# Side-chain swaps in an antibody Fv modelled against ClpS

The target is the ATP-dependent Clp protease adapter protein ClpS from Nostocales.

Target sequence: MSVETIEKRSTSRQLAPRYRVLLHNDDYNSMEYVVKVLMTTVTSITQPQAVSIMMEAHHNGLALVISCAQEHAEFYCETLTNHGLISTIEPDE

Starting Fv, numbered sequentially along each chain: VH: QVQLQQSGPELVRPGVSVKISCKGSGYTFTDRNMHWVKQSHAESLEWIGVIFLADLDTNYNQKFKDKATMTVDISSSTAYLELARLTSEDSAIYYCARQFRNGQGMDYWGQGTLVTVSS VL: DIVMTQTPKFLLVSAGDKVTITCKASQSIRKLLTWYQQKPGQSPKLLIYYASRRYTGVPDRFTGSGYGTDFTFTISTVQAEDLAVYFCQQEGRRPVTFGGGTKVEIK

Co-folded model of the target and the binder:
């Protein structure tokens, strides 16, 4: 999956706006630390999911962490950033 | 109202140290990383580093690691930048700047602290 | 370190003109590019983040675009109050680096 295929698509007007929380590759943090921060920040993801997200960011430069409501996405992005990871959010479908 | 209030201008002689303060208000101080940026002239911005308020870890631009020390006092919501062994090349405006919540960048900046090192 | 090359260094324009400023990164930063405005005597203000997103309260005449290494900032119809130095900044790789700035003056 390329970065270009992560773009938002939306077909519903009834759903609350959702946001994608993205993790960008960094050369600074260890893989173990990235997995730890992901799991402690987004408690709904499992260790295999966190490893997969970290590996995708490492290989492709960018990975989707989770899609969620704007308030939660802002909190996740802020928390990942506060722990030294590179995170952004963007509107989803 | 988010505000970053920096300490006043410093006129110092070469070889001494200076410590600049940056008091954050209008937000929970520990919720955002704090950056420090040097402006030597109108068209020259240089990143000094960031302090991560979640765990108080720091990351310095290698250029400044022997010049600058970043600290915080959480109880007073104040960040500090100490500049050591000043030379005329350290004369600049120094800004503290708060990490943007929704991405990369710095959404609030202090008013700047002018440091002048006389020869 | 990622070198951010910003052009032009200086623009003298009339009110109502379109201003275009470019930043080129020495290696890909995908969309991790930020634009700031610094008016005379003031601190920088965040205008655009993630290459193209306007910060809260930023007027529609300010736009950004780009991906990878080549980025563009545009003021569609320049106003007198837009007199400032504009900077790009990347934070995709530490150390954080800034472009050399573009001074925009209104004649």
């Amino acid at each position: 999956m390329s970065v270009e295929t992560i773009e938002k698509r939306s077909t519903s007007r009834q759903l609350a706006p959702r946001y994608r929380v993205l993790l960008h590759n960094d050369d600074y943090n260890s893989m173990e630390y990235v997995v730890k921060v992901l799991m402690t920040t987004v408690t709904s993801i499992t260790q295999p999911q966190a490893v997969s997200i970290m590996m995708e960011a490492h290989h492709n430069g960018l990975a989707l962490v989770i899609s969620c409501a704007q308030e939660h996405a802002e909190f996740y992005c802020e928390t990942l950033t506060n722990h030294g990871l590179i995170s952004t959010i963007e509107p989803d479908e | 109202q988010v505000q970053l209030q920096q300490s006043g201008p410093e006129l110092v002689r070469p070889g001494v140290s200076v410590k600049i303060s940056c008091k954050g208000s209008g937000y929970t101080f520990t919720d955002r990383n704090m950056h420090w940026v040097k402006q030597s002239h109108a068209e020259s911005l240089e990143w000094i580093g960031v302090i991560f308020l979640a765990d108080l870890d720091t990351n310095y631009n290698q250029k400044f690691k022997d010049k600058a020390t970043m600290t915080v006092d959480i109880s007073s919501s104040t960040a500090y930048l100490e500049l050591a062994r000043l030379t005329s090349e350290d004369s600049a405006i120094y800004y503290c700047a708060r990490q943007f919540r929704n991405g990369q960048g710095m959404d609030y900046w202090g008013q700047g602290t002018l440091v002048t090192v006389s020869s | 370190d990622i070198v951010m090359t910003q052009t032009p260094k200086f623009l003298l324009v009339s009110a109502g003109d379109k201003v275009t400023i470019t930043c080129k990164a020495s290696q890909s930063i995908r969309k991790l590019l930020t634009w700031y405005q610094q008016k005379p005597g003031q601190s920088p203000k965040l205008l655009i983040y993630y290459a193209s997103r306007r910060y809260t309260g930023v007027p529609d005449r300010f736009t950004g675009s780009g991906y990878g290494t080549d980025f563009t900032f545009t003021i569609s119809t320049v106003q007198a109050e837009d007199l400032a130095v504009y900077f790009c900044q990347q934070e995709g790789r530490r150390p954080v680096t800034f472009g050399g700035g573009t001074k925009v003056e209104i004649k």

Every structure and every effect on binding described here is a computed prediction, not a measurement.

1. Light-chain Arg30Tyr with Gly92Phe is predicted to weaken binding greatly. In the parent sequence, Arg30 hydrogen-bonds to target His24 and the Gly61 backbone, while Gly92 only grazes target Asn25 and Ile86. A phenyl ring may not fit where glycine sits, but the mutant has no reliable pose in which to check.

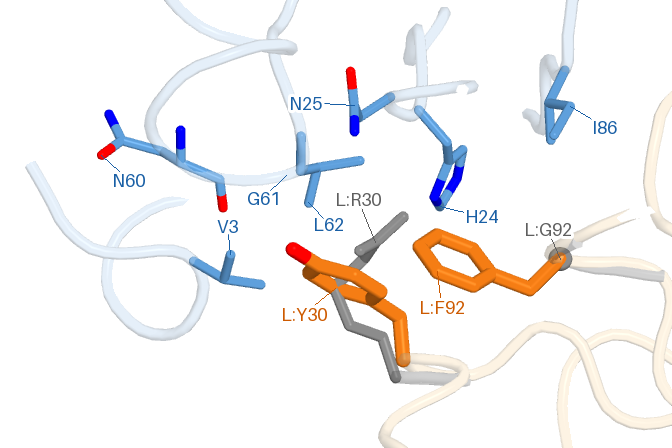
Light-chain Arg30Tyr and Gly92Phe overlaid on the parent pose near target His24, Gly61 and Ile86, with old side chains gray, new ones orange and target residues blue. Dashes in these pictures mark polar contacts in a single prediction; the text goes by what most predictions agree on, which may be fewer bonds.

2. The mutant combining heavy-chain Arg32Ser and Gln99Tyr with light-chain Gly92Asp ranks far lower. Serine cannot reproduce the salt bridge from Arg32 to target Glu78, and tyrosine adds bulk where Gln99 rests against target Thr81. The binding geometry becomes uncertain, so any of the swaps could be responsible.

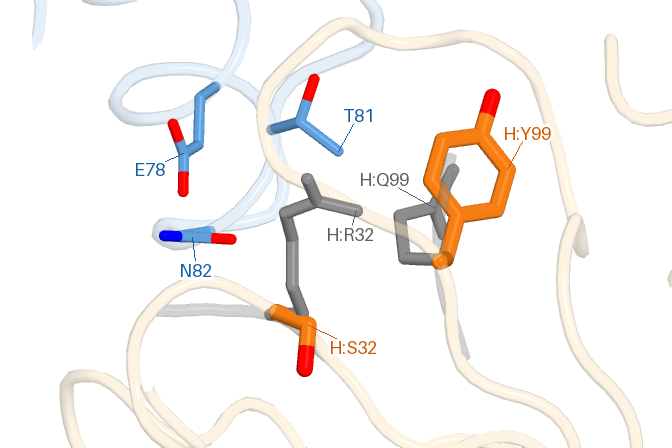
Heavy-chain Gln99Tyr and Arg32Ser overlaid on the parent pose beside target Glu78, Thr81 and Asn82.

3. With heavy-chain Gly103Ser and light-chain Tyr50Phe and Arg93Thr, predicted affinity decreases. Gly103 skims target Cys77, Ser87 and Thr88, Tyr50 lies against target Thr88, and Arg93 pairs with target Asp27. Losing that charge pair is a plausible cost, although the mutant's placement is too doubtful to confirm it.

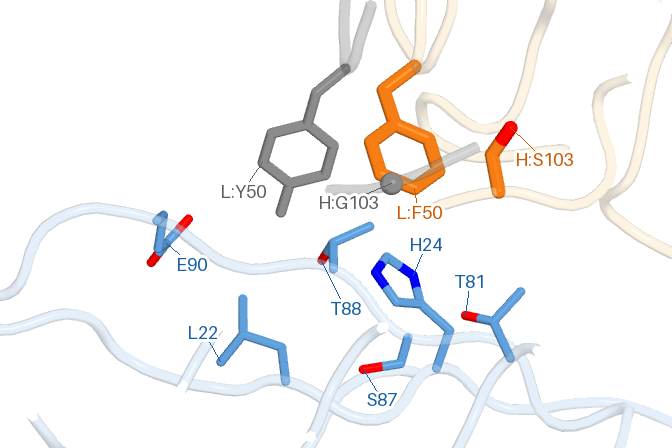
Light-chain Tyr50Phe and heavy-chain Gly103Ser near target Ser87, Thr88 and Glu90.

4. Heavy-chain Asp31Thr with Asp55Arg increases predicted affinity. Threonine keeps the backbone hydrogen bond to target Asn82 while removing a negative charge close to target Glu78. Asp55 hardly reaches target Tyr33, whereas the longer arginine lies against target Tyr33 and His83 and hydrogen-bonds to Asn29 and the His83 backbone. Reduced repulsion and added reach may both contribute, and this mutant becomes the parent sequence.

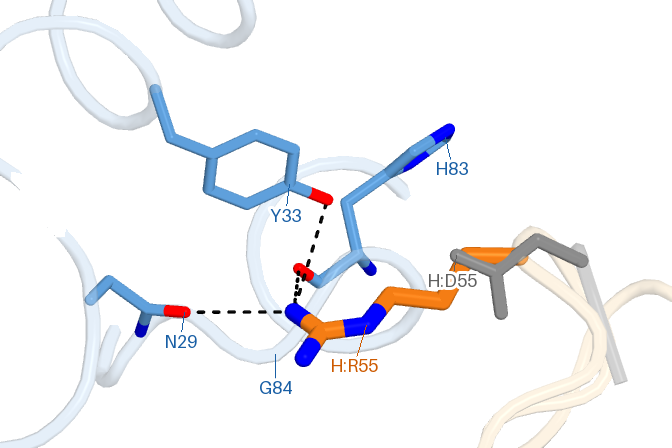
Heavy-chain Asp55Arg beside target Asn29, Tyr33 and His83.

5. Heavy-chain Asn33His with Gln99Asn ranks lower. Histidine preserves the hydrogen bond from position 33 to the backbone of target Thr81 and adds packing there. Asparagine, one methylene shorter than glutamine, largely gives up the contact between position 99 and that same threonine. The new ring may not compensate, or may itself fit poorly.

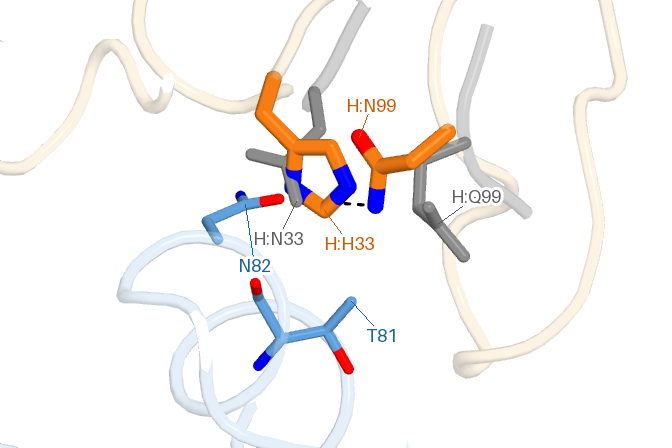
Heavy-chain Asn33His and Gln99Asn beside target Thr81 and Asn82.

6. Predicted affinity decreases sharply for heavy-chain Asn33Tyr and Ala54Asn with light-chain Leu32Tyr. In the parent sequence, Asn33 bonds to the target Thr81 backbone, Ala54 nestles against target Asn82 and His83, and Leu32 meets target His24 and Ile86. Each swap enlarges a residue already in contact, so crowding is possible, but no dependable pose emerges.

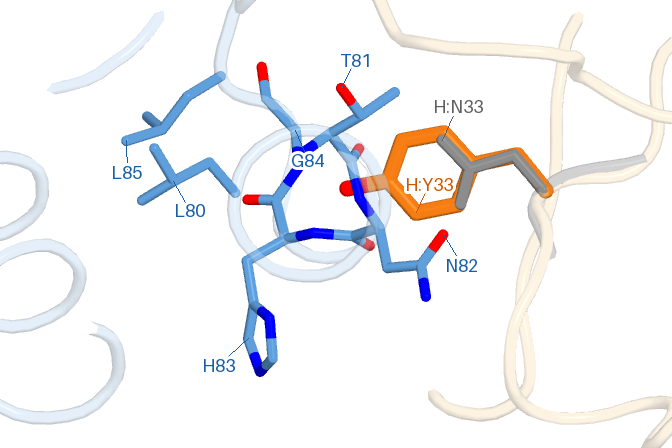
Heavy-chain Asn33Tyr overlaid on the parent pose near target Thr81, Asn82 and Gly84.

7. Heavy-chain Arg55Lys with Asn102Leu ranks far lower. Lysine still touches target His83 and hydrogen-bonds to target Tyr33, but lacks arginine's bonds to Asn29 and the His83 backbone. Leucine cannot keep the hydrogen bond from Asn102 to target Glu74, and moves from target Glu74 and Ile89 to Thr81, Leu85 and Ile86. Heavy-chain Gln99 and Arg101 also lose packing, suggesting a wider disturbance of CDR-H3.

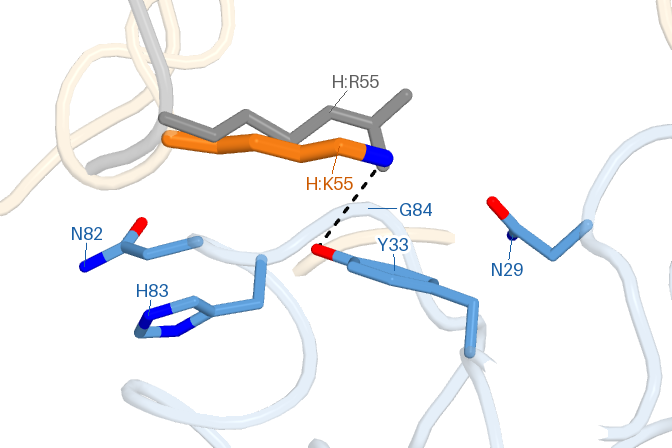
Heavy-chain Arg55Lys near target Asn29, Tyr33 and His83.

8. Heavy-chain Arg55Trp with Gly103Gln is predicted to weaken binding severely. Tryptophan is unlikely to mimic arginine's hydrogen bonds to target Asn29 and His83, and glutamine needs room where Gly103 passes target Ser87 and Thr88. Without a trustworthy pose, both explanations remain conjecture.

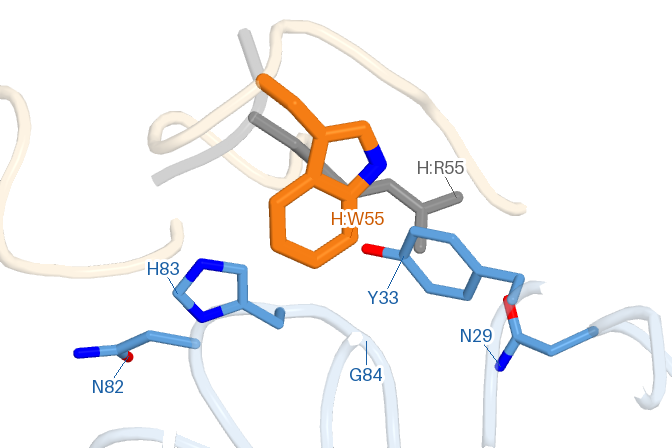
Heavy-chain Arg55Trp near target Asn29, Tyr33 and His83.

9. Heavy-chain Gly105Ala with light-chain Arg30Tyr is predicted to strengthen binding. Position 105 makes no lasting target contact as either residue. Arg30, by now lying on target Gly61 and Leu62, gives way to a ring that covers target His24 and Leu62 and hydrogen-bonds to Glu90. Heavy-chain Asn102 gains contacts with target Thr88 and the Ile89 backbone, while heavy-chain Arg101 loses target Glu74. Tyrosine seems suited to this partly apolar, partly acidic patch, though alanine may help indirectly. Both swaps enter the parent sequence, and the result casts suspicion on Gly92Phe in mutant 1.

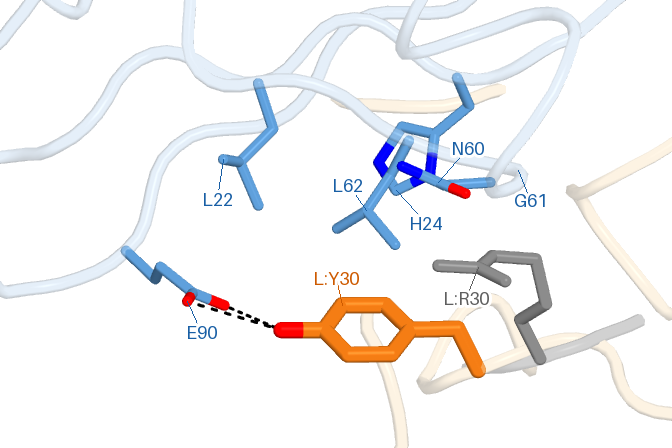
Light-chain Arg30Tyr beside target His24, Leu62 and Glu90.

10. Light-chain Lys31Tyr, Leu32Ile and Gly92Glu together rank far lower. Tyr31 trades the salt bridge with target Glu90 for packing and hydrogen bonding there, and also bonds to the target Ile89 backbone. Ile32 keeps target His24 and adds Thr88, and Glu92 bonds to His24. However, heavy-chain Asn102 and Gly103 lose their hydrogen bonds to the backbone of target Ile89 and Ser87, which may outweigh these gains.

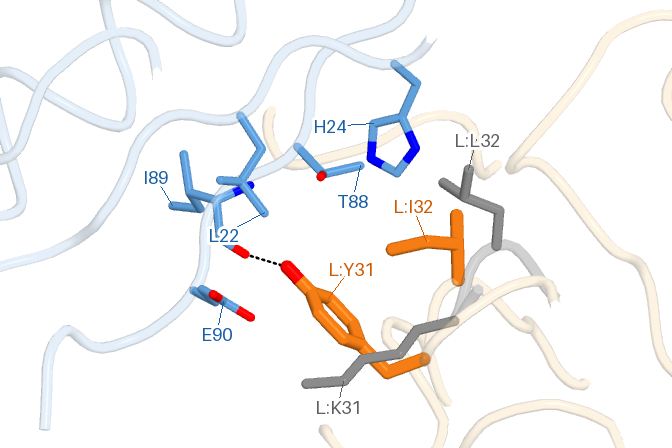
Light-chain Lys31Tyr and Leu32Ile near target His24, Thr88 and Glu90.

11. For heavy-chain Thr58Val with light-chain Lys31Tyr, predicted affinity decreases steeply. Valine retains the backbone hydrogen bond to target Tyr28. Tyr31 bonds to target Thr88 and Glu90, but the salt bridge is again gone, as are the contacts of heavy-chain Asn102 with target Thr88 and Ile89. Heavy-chain Arg32 also loses target Glu78. The repeated pattern suggests that lysine suits light-chain position 31 better than a neutral ring.

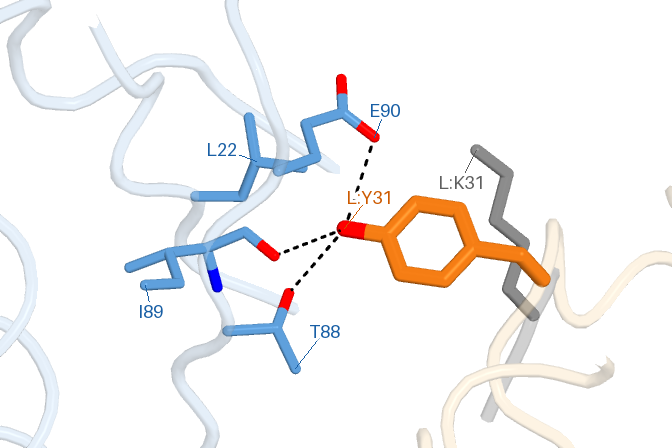
Light-chain Lys31Tyr beside target Thr88, Ile89 and Glu90.

12. Heavy-chain Thr58Val with Asn59Tyr leaves predicted affinity essentially unchanged, and the parent sequence is retained. Position 58 slips from a backbone hydrogen bond to a glancing contact with target Tyr28, while tyrosine at 59 rests on that ring as asparagine did. This apparent tolerance points to Lys31Tyr as the likelier liability in mutant 11.

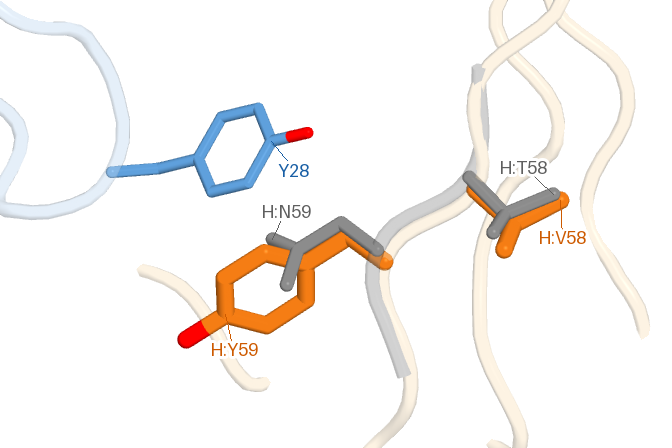
Heavy-chain Asn59Tyr and Thr58Val beside target Tyr28.

13. Heavy-chain Gly103Glu with light-chain Tyr30Met ranks much lower. Gly103 shares a backbone hydrogen bond with target Ser87, a close approach that may leave no space for glutamate. Methionine lacks both the ring that covers target His24 and Leu62 and the hydroxyl that reaches Glu90. The mutant cannot be placed with confidence, leaving the cause open.

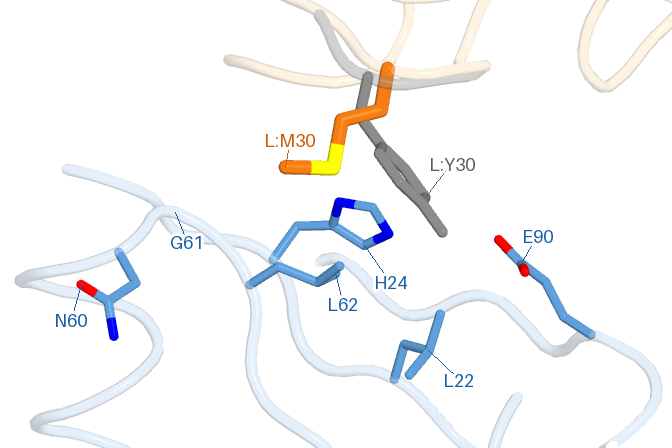
Light-chain Tyr30Met near target His24, Leu62 and Glu90.

14. Predicted affinity increases with heavy-chain Arg32Lys, Ala54Met and Gln104Leu. Lysine keeps the salt bridge to target Glu78, though the backbone bond to target Asn82 disappears. Methionine takes over alanine's contact with target Asn82 and His83, and leucine replaces a polar amide against target Ile86. Heavy-chain Gln99 and Arg101 engage target Thr81, and light-chain Arg94 pairs with target Asp26. Better apolar packing is a reasonable inference, although no swap is isolated, and all three join the parent sequence.

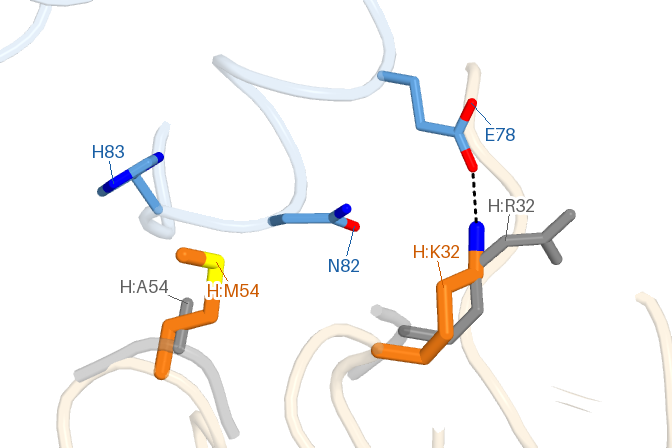
Heavy-chain Ala54Met and Arg32Lys beside target Glu78, Asn82 and His83.

15. Heavy-chain Leu104Thr with light-chain Tyr50Arg is predicted to weaken binding substantially. The shorter threonine loses hold of target Ile86. Tyr50 both lies against and hydrogen-bonds to target Thr88 and Glu90, whereas arginine merely brushes target Cys77, Ser87 and Thr88 and forms no salt bridge to Glu90. Lost packing at either site could account for the drop.

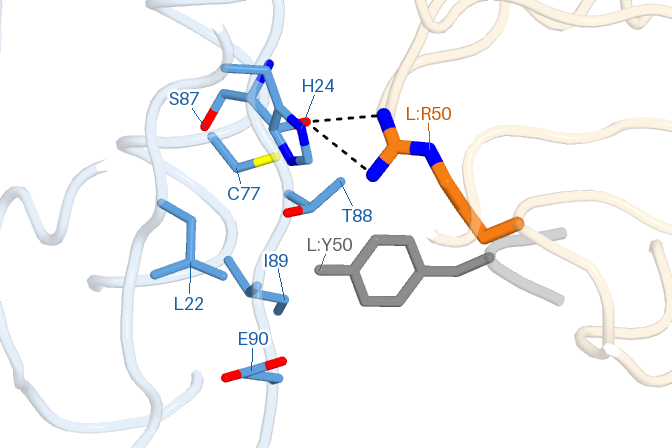
Light-chain Tyr50Arg near target Ser87, Thr88 and Glu90.

The best design is mutant 14, which ranks far higher than the starting Fv and has a confidently predicted interface. It carries heavy-chain Asp31Thr, Arg32Lys, Ala54Met, Asp55Arg, Gln104Leu and Gly105Ala, and light-chain Arg30Tyr.

Final sequence: VH: QVQLQQSGPELVRPGVSVKISCKGSGYTFTTKNMHWVKQSHAESLEWIGVIFLMRLDTNYNQKFKDKATMTVDISSSTAYLELARLTSEDSAIYYCARQFRNGLAMDYWGQGTLVTVSS VL: DIVMTQTPKFLLVSAGDKVTITCKASQSIYKLLTWYQQKPGQSPKLLIYYASRRYTGVPDRFTGSGYGTDFTFTISTVQAEDLAVYFCQQEGRRPVTFGGGTKVEIK

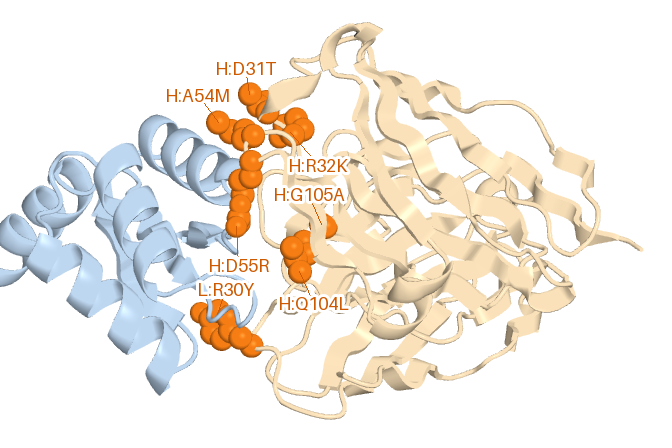
The whole final complex, with the target pale blue, the Fv pale orange and side chains that differ from the start as orange spheres.

The predictions favor positive charge opposite the target's acids: heavy-chain Lys32 at Glu78, heavy-chain Arg101 at Glu74, light-chain Lys31 at Glu90 and light-chain Arg94 at Asp26. They favor tyrosines at light-chain positions 30 and 50, whose rings cover target His24, Leu62 and Thr88 while both residues hydrogen-bond to Glu90. On the heavy chain, they prefer apolar Met54 against target Asn82 and His83, Leu104 against Ile86, and the long, hydrogen-bonding Arg55 toward Asn29 and Tyr33. Heavy-chain Asn33 and Gln99 hold target Thr81, and Asn102 and Gly103 bond to the backbone of the target strand from Ser87 to Ile89.

The predictions argue against an acid near target Glu78, a ring in place of light-chain Lys31, larger residues at heavy-chain 33, and any of the tested side chains at heavy-chain Gly103 or light-chain Gly92. Heavy-chain positions 58 and 59 appear more permissive. Because every mutant combines swaps, these preferences are inferences about individual positions, best supported where a pattern recurs.